# Minibinder variants against ribose-5-phosphate isomerase B

The target is bacterial ribose-5-phosphate isomerase B.

Target sequence: MRIAIGSDHAGFALKEELKAFLREQGHEVVDVGNHSPEPADYPIFCVRVARAVASGEVERGIVLGGSGQGEQIAANKVRGIRAALCNDLYTARMSRAHNDANVLAIGARIVATPLACEIVRLWLETPFEGGRHARRIEQIAAIERGEL

Starting binder sequence: SLLADLSGMTFEEQLAYFEKMADLLAEYASDDDDEFLIYQLQNAALGFYDYYMSKYGKESPEARAIERQALRFREVAREFRRRR

In silico complex, binder last:
Amino acid sequence: MRIAIGSDHAGFALKEELKAFLREQGHEVVDVGNHSPEPADYPIFCVRVARAVASGEVERGIVLGGSGQGEQIAANKVRGIRAALCNDLYTARMSRAHNDANVLAIGARIVATPLACEIVRLWLETPFEGGRHARRIEQIAAIERGEL
Amino acid sequence: SLLADLSGMTFEEQLAYFEKMADLLAEYASDDDDEFLIYQLQNAALGFYDYYMSKYGKESPEARAIERQALRFREVAREFRRRR
Repeated sequence: MRIAIGSDHAGFALKEELKAFLREQGHEVVDVGNHSPEPADYPIFCVRVARAVASGEVERGIVLGGSGQGEQIAANKVRGIRAALCNDLYTARMSRAHNDANVLAIGARIVATPLACEIVRLWLETPFEGGRHARRIEQIAAIERGEL
Repeated sequence: SLLADLSGMTFEEQLAYFEKMADLLAEYASDDDDEFLIYQLQNAALGFYDYYMSKYGKESPEARAIERQALRFREVAREFRRRR
């Protein structure tokens, strides 16, 4: 799977760990920055990840910050993006199975590396269940168009 | 909370608890509440794995034993989903 990943300075170390993990699992990883632990403005890398997903350049996006809150918020401003903050395995599963999330946000201050790797594994392997959930996804799309 | 209760246990008590819960859930898990509990136990096991790995090293008996329990909960969750 082709995946875009980005972080600010708080998520940088975890981003480097997750890049190695994802590549070991056979994924192609596009790192949109930040490329050092120096301070960075989180919306910049979030929009790069989100646009790569929205355009179809990559299949999934991952954004990392201190709590993941700003990253989720910023990514969700891009039309067609459903960014989910998942700091545990239950929310990781539900965000895919019920909500068809295409961008994952993780808080590097919240989640240690072993759990983060397992969150990413579960999130990438969980299919969208469709059915009654698809109607809700269409309602979210209608909100984006100003039609709801 | 589950994490608070487990944090008050010794390593041996934590391991015994995880082993018992994995056995019970592998045998008897049947509904969405059981599935949620499997994920909560897996979350907890991965947290303790990080703690023991950081404290005693990746190759320590403690880190390895808890890692096996985390992997076991992953498989319990997968098997549960397969049966549904």

All structures and binding effects described here are computed rather than measured, and they may be mistaken.

Design 1. The main predicted effect of Arg74Tyr is to weaken binding relative to the starting binder, which serves as the first template. On binder helix 4, Arg74 forms a salt bridge with target Glu118 and rests against target Arg121 despite their like charges. The variant cannot be placed reliably on the target, plausibly because neutral tyrosine cannot replace the salt bridge. Arg74 is kept.

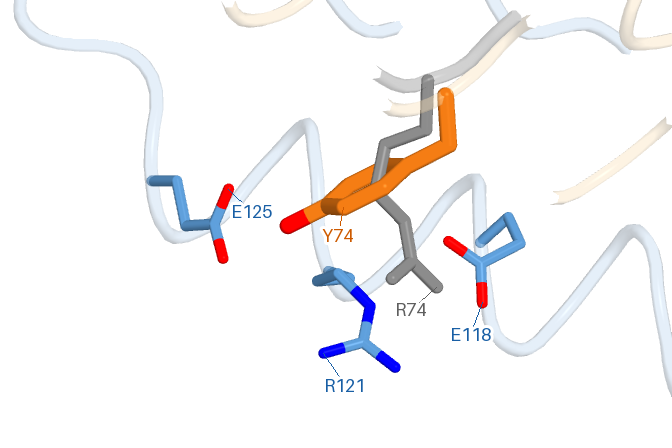
Arg74Tyr near target Glu118, Arg121 and Glu125, with the old side chain in gray, the new one in orange and target residues in blue. Dashes in these pictures mark polar contacts in a single prediction; a bond that most other predictions lack is treated as absent in the text.

Design 2. If Tyr49Phe is introduced into the binder, predicted binding stays about the same. Either ring, projecting from helix 3, lies against target Pro114, which suggests that the tyrosine hydroxyl adds little to this contact. The template is unchanged.

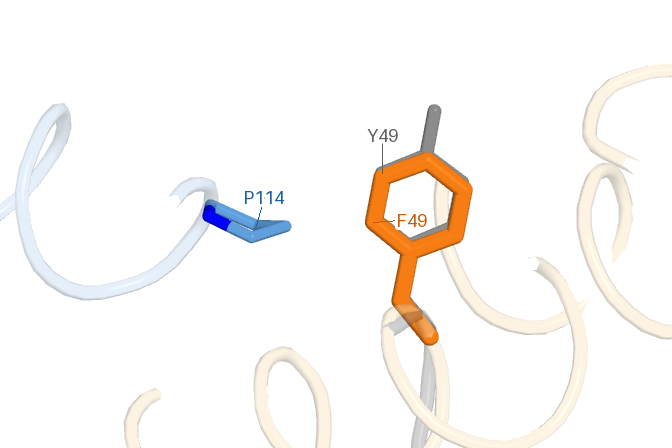
Tyr49Phe beside target Pro114.

Design 3. For Glu35Trp+Phe36Val, binding is expected to be far weaker than the template's. In binder helix 3, Glu35 forms a salt bridge with target Arg93, while Phe36 meets target Tyr90. The mutations remove a negative charge and shrink an aromatic side chain, and no dependable bound structure emerges. Either change could be responsible, and neither is kept.

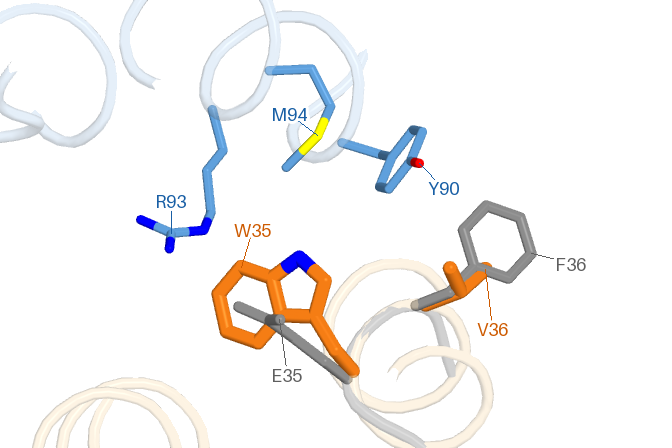
Glu35Trp+Phe36Val laid onto the template's pose, with target Tyr90, Arg93 and Met94.

Design 4. As a result of Tyr39Arg, much predicted affinity is lost. Tyr39, on binder helix 3, nestles among target Leu89, Tyr90, Arg93 and Leu122 and hydrogen-bonds to Arg93. The variant's placement is uncertain, but arginine would probably put a positive charge in a largely nonpolar site next to another arginine. The template keeps Tyr39.

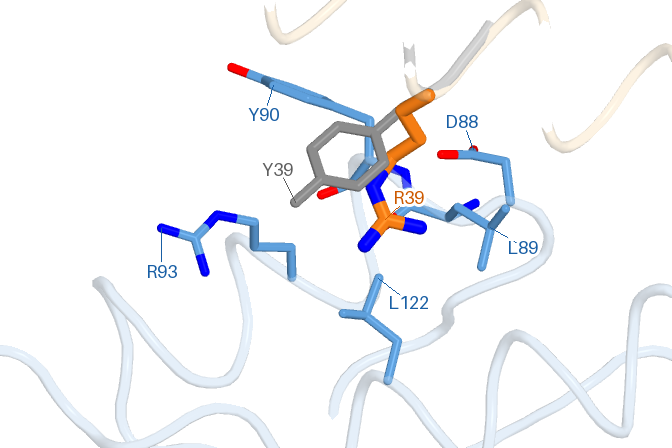
Tyr39Arg laid onto the template's pose, with target Asp88, Leu89, Tyr90, Arg93 and Leu122.

Design 5. Versus the template, Ser7Ala+Arg81His is predicted to bind better. Arg81, on binder helix 4, pairs with target Glu125 but also presses against the like-charged target Arg93. His81 gives up the salt bridge, stays against Arg93 and hydrogen-bonds to it, while binder Tyr39 loses its own hydrogen bond to that residue. Position 7, on helix 1, has no stable target contact before or after. Relief of repulsion by the mostly neutral histidine is a plausible explanation, although the mutations are not tested separately. Both enter the new template.

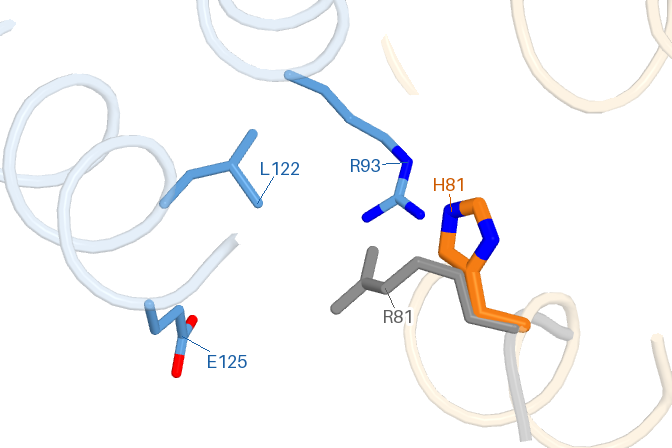
Arg81His with target Arg93, Leu122 and Glu125.

Design 6. The key point about Arg78Glu is that it greatly strengthens the modelled interaction. On binder helix 4, Arg78 forms a salt bridge with target Glu125 while lying near the positive target Arg121. Glu78 reverses the arrangement, bridging to Arg121 and lying near the negative Glu125, and binder Asn43 gains a contact with target Leu115. Each residue thus has one attraction and one repulsion. The exchange may pay because Arg121 also sits beside binder Arg74, where a negative charge could ease the crowding of positive ones. This design becomes the template.

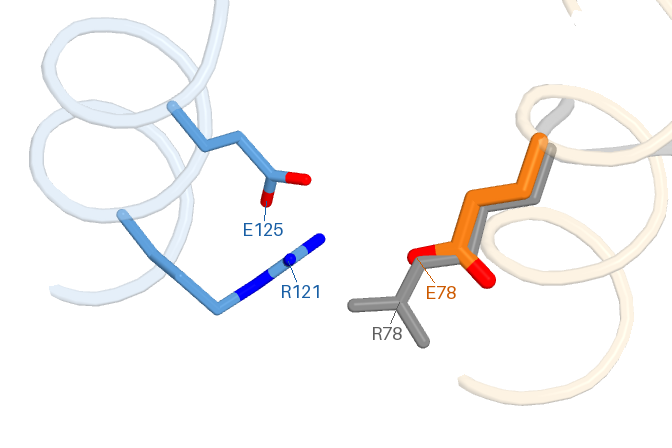
Arg78Glu with target Arg121 and Glu125.

Design 7. If Tyr39Phe+Gln42Val is introduced, predicted binding weakens sharply. In this template, Tyr39 touches target Leu89, Tyr90, Arg93 and Leu122. Gln42, a turn further along helix 3, touches target Leu89 and hydrogen-bonds to target Glu118. The variant has no well-defined binding mode. Valine cannot make that hydrogen bond and suits helices less well, but a cost from losing the tyrosine hydroxyl cannot be excluded. Both mutations are dropped.

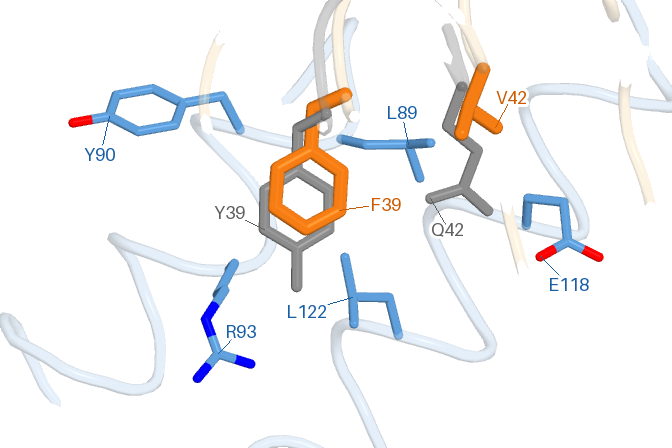
Tyr39Phe+Gln42Val with target Leu89, Tyr90, Arg93, Glu118 and Leu122.

Design 8. For Glu35Trp alone, binding is expected to be much weaker than the template's. The bulky, neutral indole cannot reproduce the salt bridge from binder Glu35 to target Arg93, and the complex is no longer modelled with confidence. This mutation is therefore damaging even with binder Phe36 intact, and Glu35 stays.

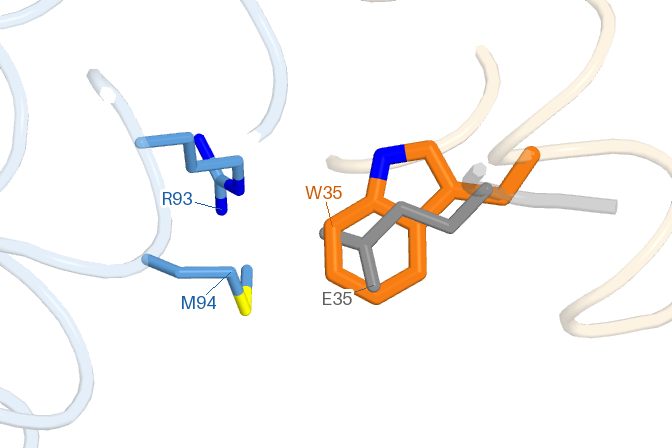
Glu35Trp with target Arg93 and Met94.

Design 9. As a result of Arg74Tyr, now made on the current template, predicted affinity falls steeply. Tyr74 still leans on target Arg121 and avoids the like-charge pairing, but the salt bridge to target Glu118 disappears, as does the hydrogen bond from binder Gln42 to the same glutamate. Engaging Glu118 appears to be worth more than relieving the repulsion. The template retains Arg74.

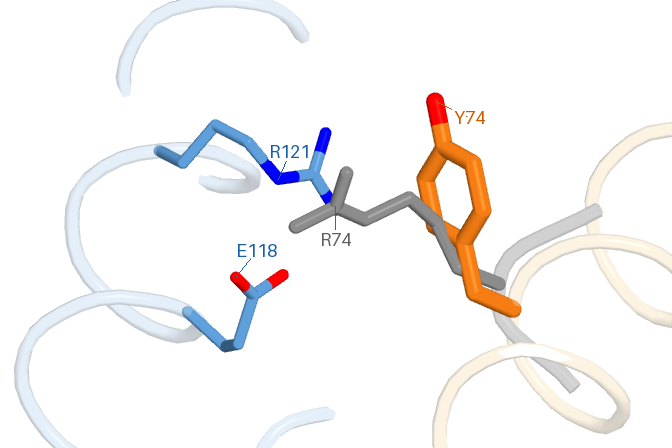
Arg74Tyr with target Glu118 and Arg121.

Design 10. Versus the current template, Tyr39Arg is predicted to bind far worse, and again no reliable complex is obtained. Binder Tyr39 has no hydrogen bond to target Arg93 in this template, so the penalty more likely reflects the added charge or the loss of the ring's fit against target Leu89, Tyr90, Arg93 and Leu122. The mutation is discarded.

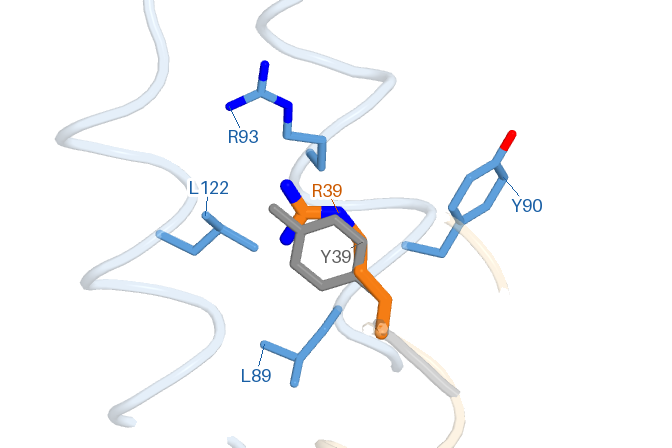
Tyr39Arg superimposed on the template's pose, with target Leu89, Tyr90, Arg93 and Leu122.

Design 11. The Phe36Leu+Tyr39His variant shows reduced binding in the prediction. Leu36 preserves the contact with target Tyr90. His39 still meets target Leu89 and Tyr90 but no longer reaches Arg93 or Leu122, and binder Asn43 loses touch with target Leu115. The smaller, more polar ring may underfill the site, though the leucine could share the blame. Neither mutation is carried forward.

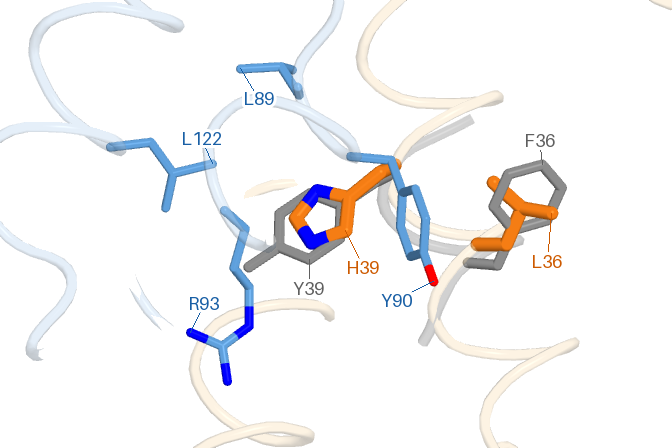
Phe36Leu+Tyr39His with target Leu89, Tyr90, Arg93 and Leu122.

Design 12. The main predicted effect of Asn43Leu is a much weaker interaction. Asn43, on binder helix 3, contacts target Asp88, Leu89 and Leu115 and hydrogen-bonds to the backbone of Leu89. Leucine is of similar size but lacks the amide needed for that bond, which may explain why the variant finds no convincing position on the target. Asn43 is kept.

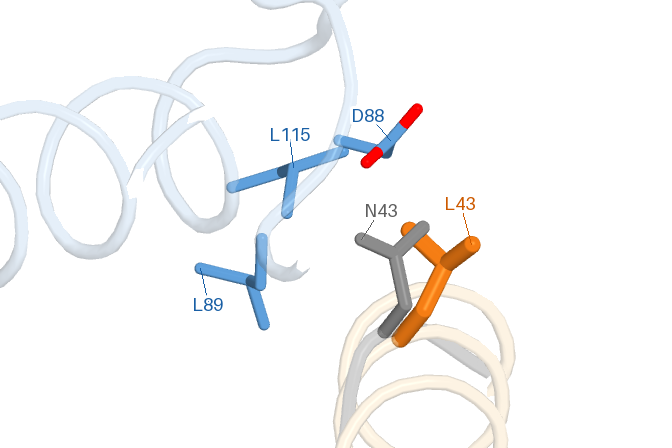
Asn43Leu with target Asp88, Leu89 and Leu115.

Design 13. If Phe36Val+Asn43Trp is introduced, computed binding weakens greatly. Valine offers less surface to target Tyr90 than Phe36 does, and tryptophan is probably too large to mimic the bond from Asn43 to the target Leu89 backbone. The new contacts cannot be assigned with confidence, nor can the two effects be separated. The template stands.

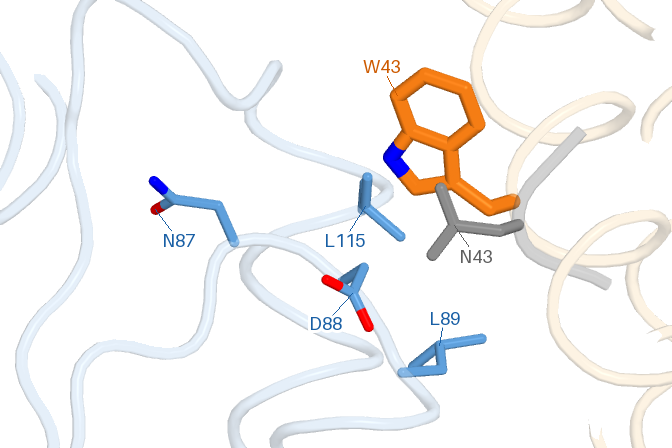
Asn43Trp with target Asn87, Asp88, Leu89 and Leu115.

Design 14. For Ser54Lys, binding is expected to be stronger than the template's. Neither serine nor lysine at this helix 3 position makes a persistent contact with the target, and the only other change is that binder Asn43 no longer touches target Leu115. The contacts do not explain the gain. Lys54 is carried into the new template.

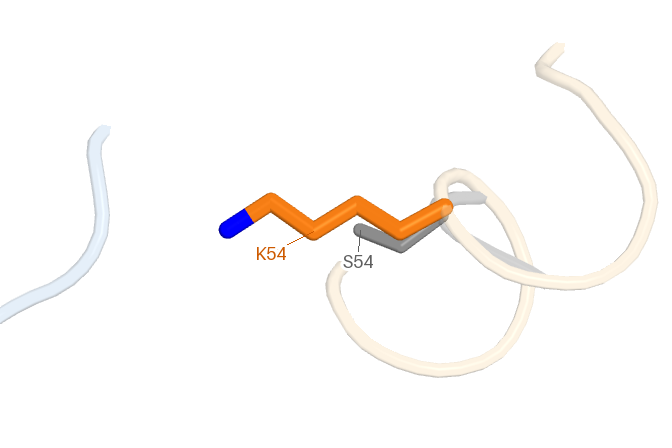
Ser54Lys, with no target residue close enough to be drawn.

Design 15. As a result of Leu46Pro, a large amount of predicted affinity is lost. Binder Leu46 sits against target Pro114, Leu115 and Glu118. Proline offers less nonpolar surface and lacks a backbone amide hydrogen, so it probably also distorts helix 3, which carries most of the interface. The variant's bound arrangement is unresolved, and Leu46 stays.

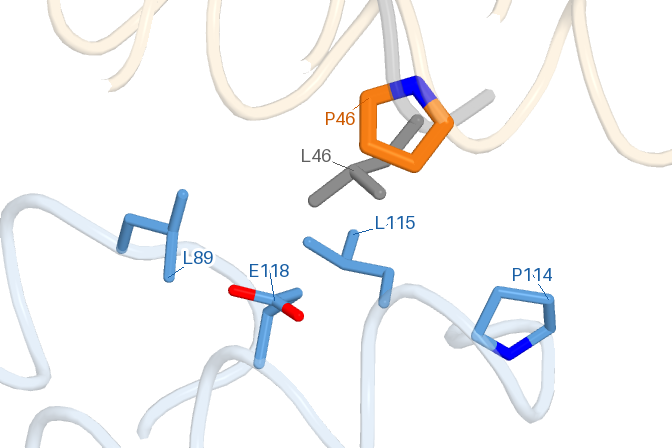
Leu46Pro with target Leu89, Pro114, Leu115 and Glu118.

Design 16. Versus the template, Glu35Arg is predicted to bind much worse. The charge reversal removes the salt bridge to target Arg93, and Arg35 lies against target Met94 instead. A new hydrogen bond from binder Asp32 to target Tyr90 evidently does not compensate. Together with Glu35Trp, this suggests that the position needs its negative charge. Glu35 is retained.

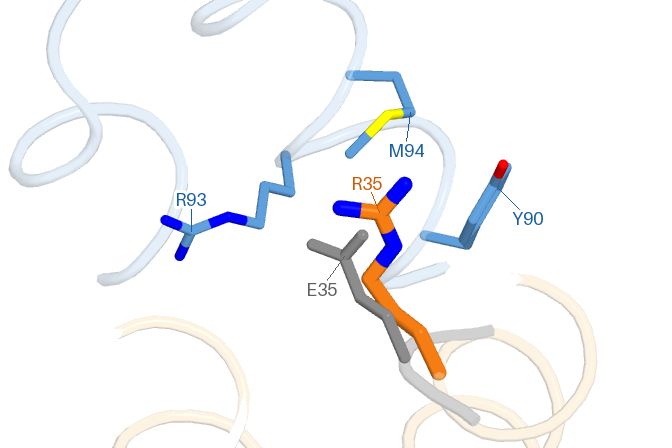
Glu35Arg with target Tyr90, Arg93 and Met94.

Design 17. The Asp32Glu variant shows essentially unchanged predicted binding. The mutation lengthens an acidic side chain on binder helix 3 by one methylene, and neither version engages the target consistently, which fits the neutral result. The template keeps Asp32.

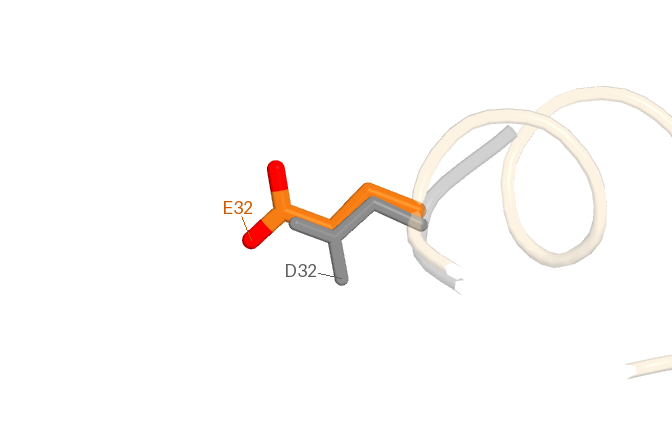
Asp32Glu, with no target residue near enough to be shown.

Design 18. The key point about Tyr39Arg, made on the template that includes Lys54, is that it again greatly weakens the modelled interaction. The ring that lies among target Leu89, Tyr90, Arg93 and Leu122 is removed, and the variant cannot be positioned reliably. The same result on three templates suggests a local mismatch between arginine and this site. The mutation is not adopted.

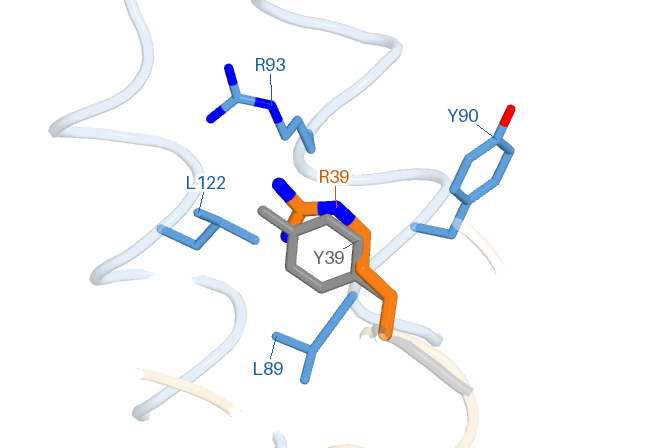
Tyr39Arg overlaid on the template's pose, with target Leu89, Tyr90, Arg93 and Leu122.

The best design overall is design 14, which carries Ser7Ala+Ser54Lys+Arg78Glu+Arg81His. It is predicted to bind far better than the starting binder, and its interface is modelled with confidence.

Final binder sequence: SLLADLAGMTFEEQLAYFEKMADLLAEYASDDDDEFLIYQLQNAALGFYDYYMKKYGKESPEARAIERQALRFREVAEEFHRRR

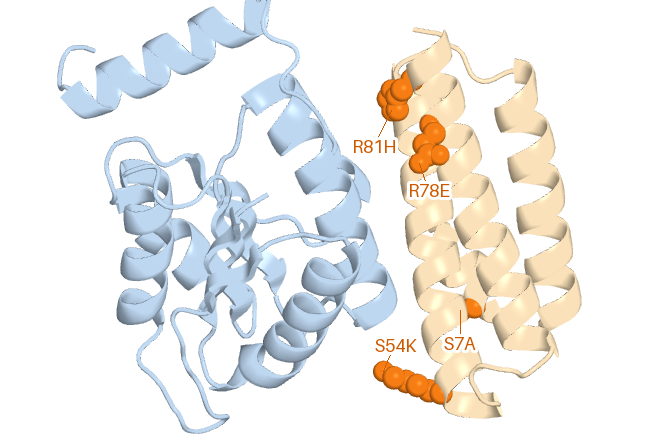
The whole final complex, with the target in pale blue, the binder in pale orange and the side chains that differ from the start as orange spheres.

The predictions favor a binder whose helix 3 combines nonpolar packing with a few well-placed polar groups. Tyrosine is preferred at position 39, spanning target Leu89, Tyr90, Arg93 and Leu122, and leucine at 46, against target Pro114 and Leu115. Position 49 accepts either tyrosine or phenylalanine. The favored polar groups are an acid at 35 for target Arg93 and a small amide at 43 for the target Leu89 backbone. The best design also keeps Phe36 against target Tyr90 and Gln42 bonded to target Glu118, although neither is mutated alone.

On helix 4, the predictions favor matched charges: arginine at 74 for target Glu118 and glutamate at 78 for target Arg121. Histidine at 81, beside target Arg93, is favored in combination with Ala7, and lysine at 54 on helix 3 helps for reasons the contacts do not reveal. The changes to avoid are positive charges facing target Arg93, loss of the partners of target Glu118, hydrophobic replacements for binder Asn43, and proline within the binding stretch of helix 3.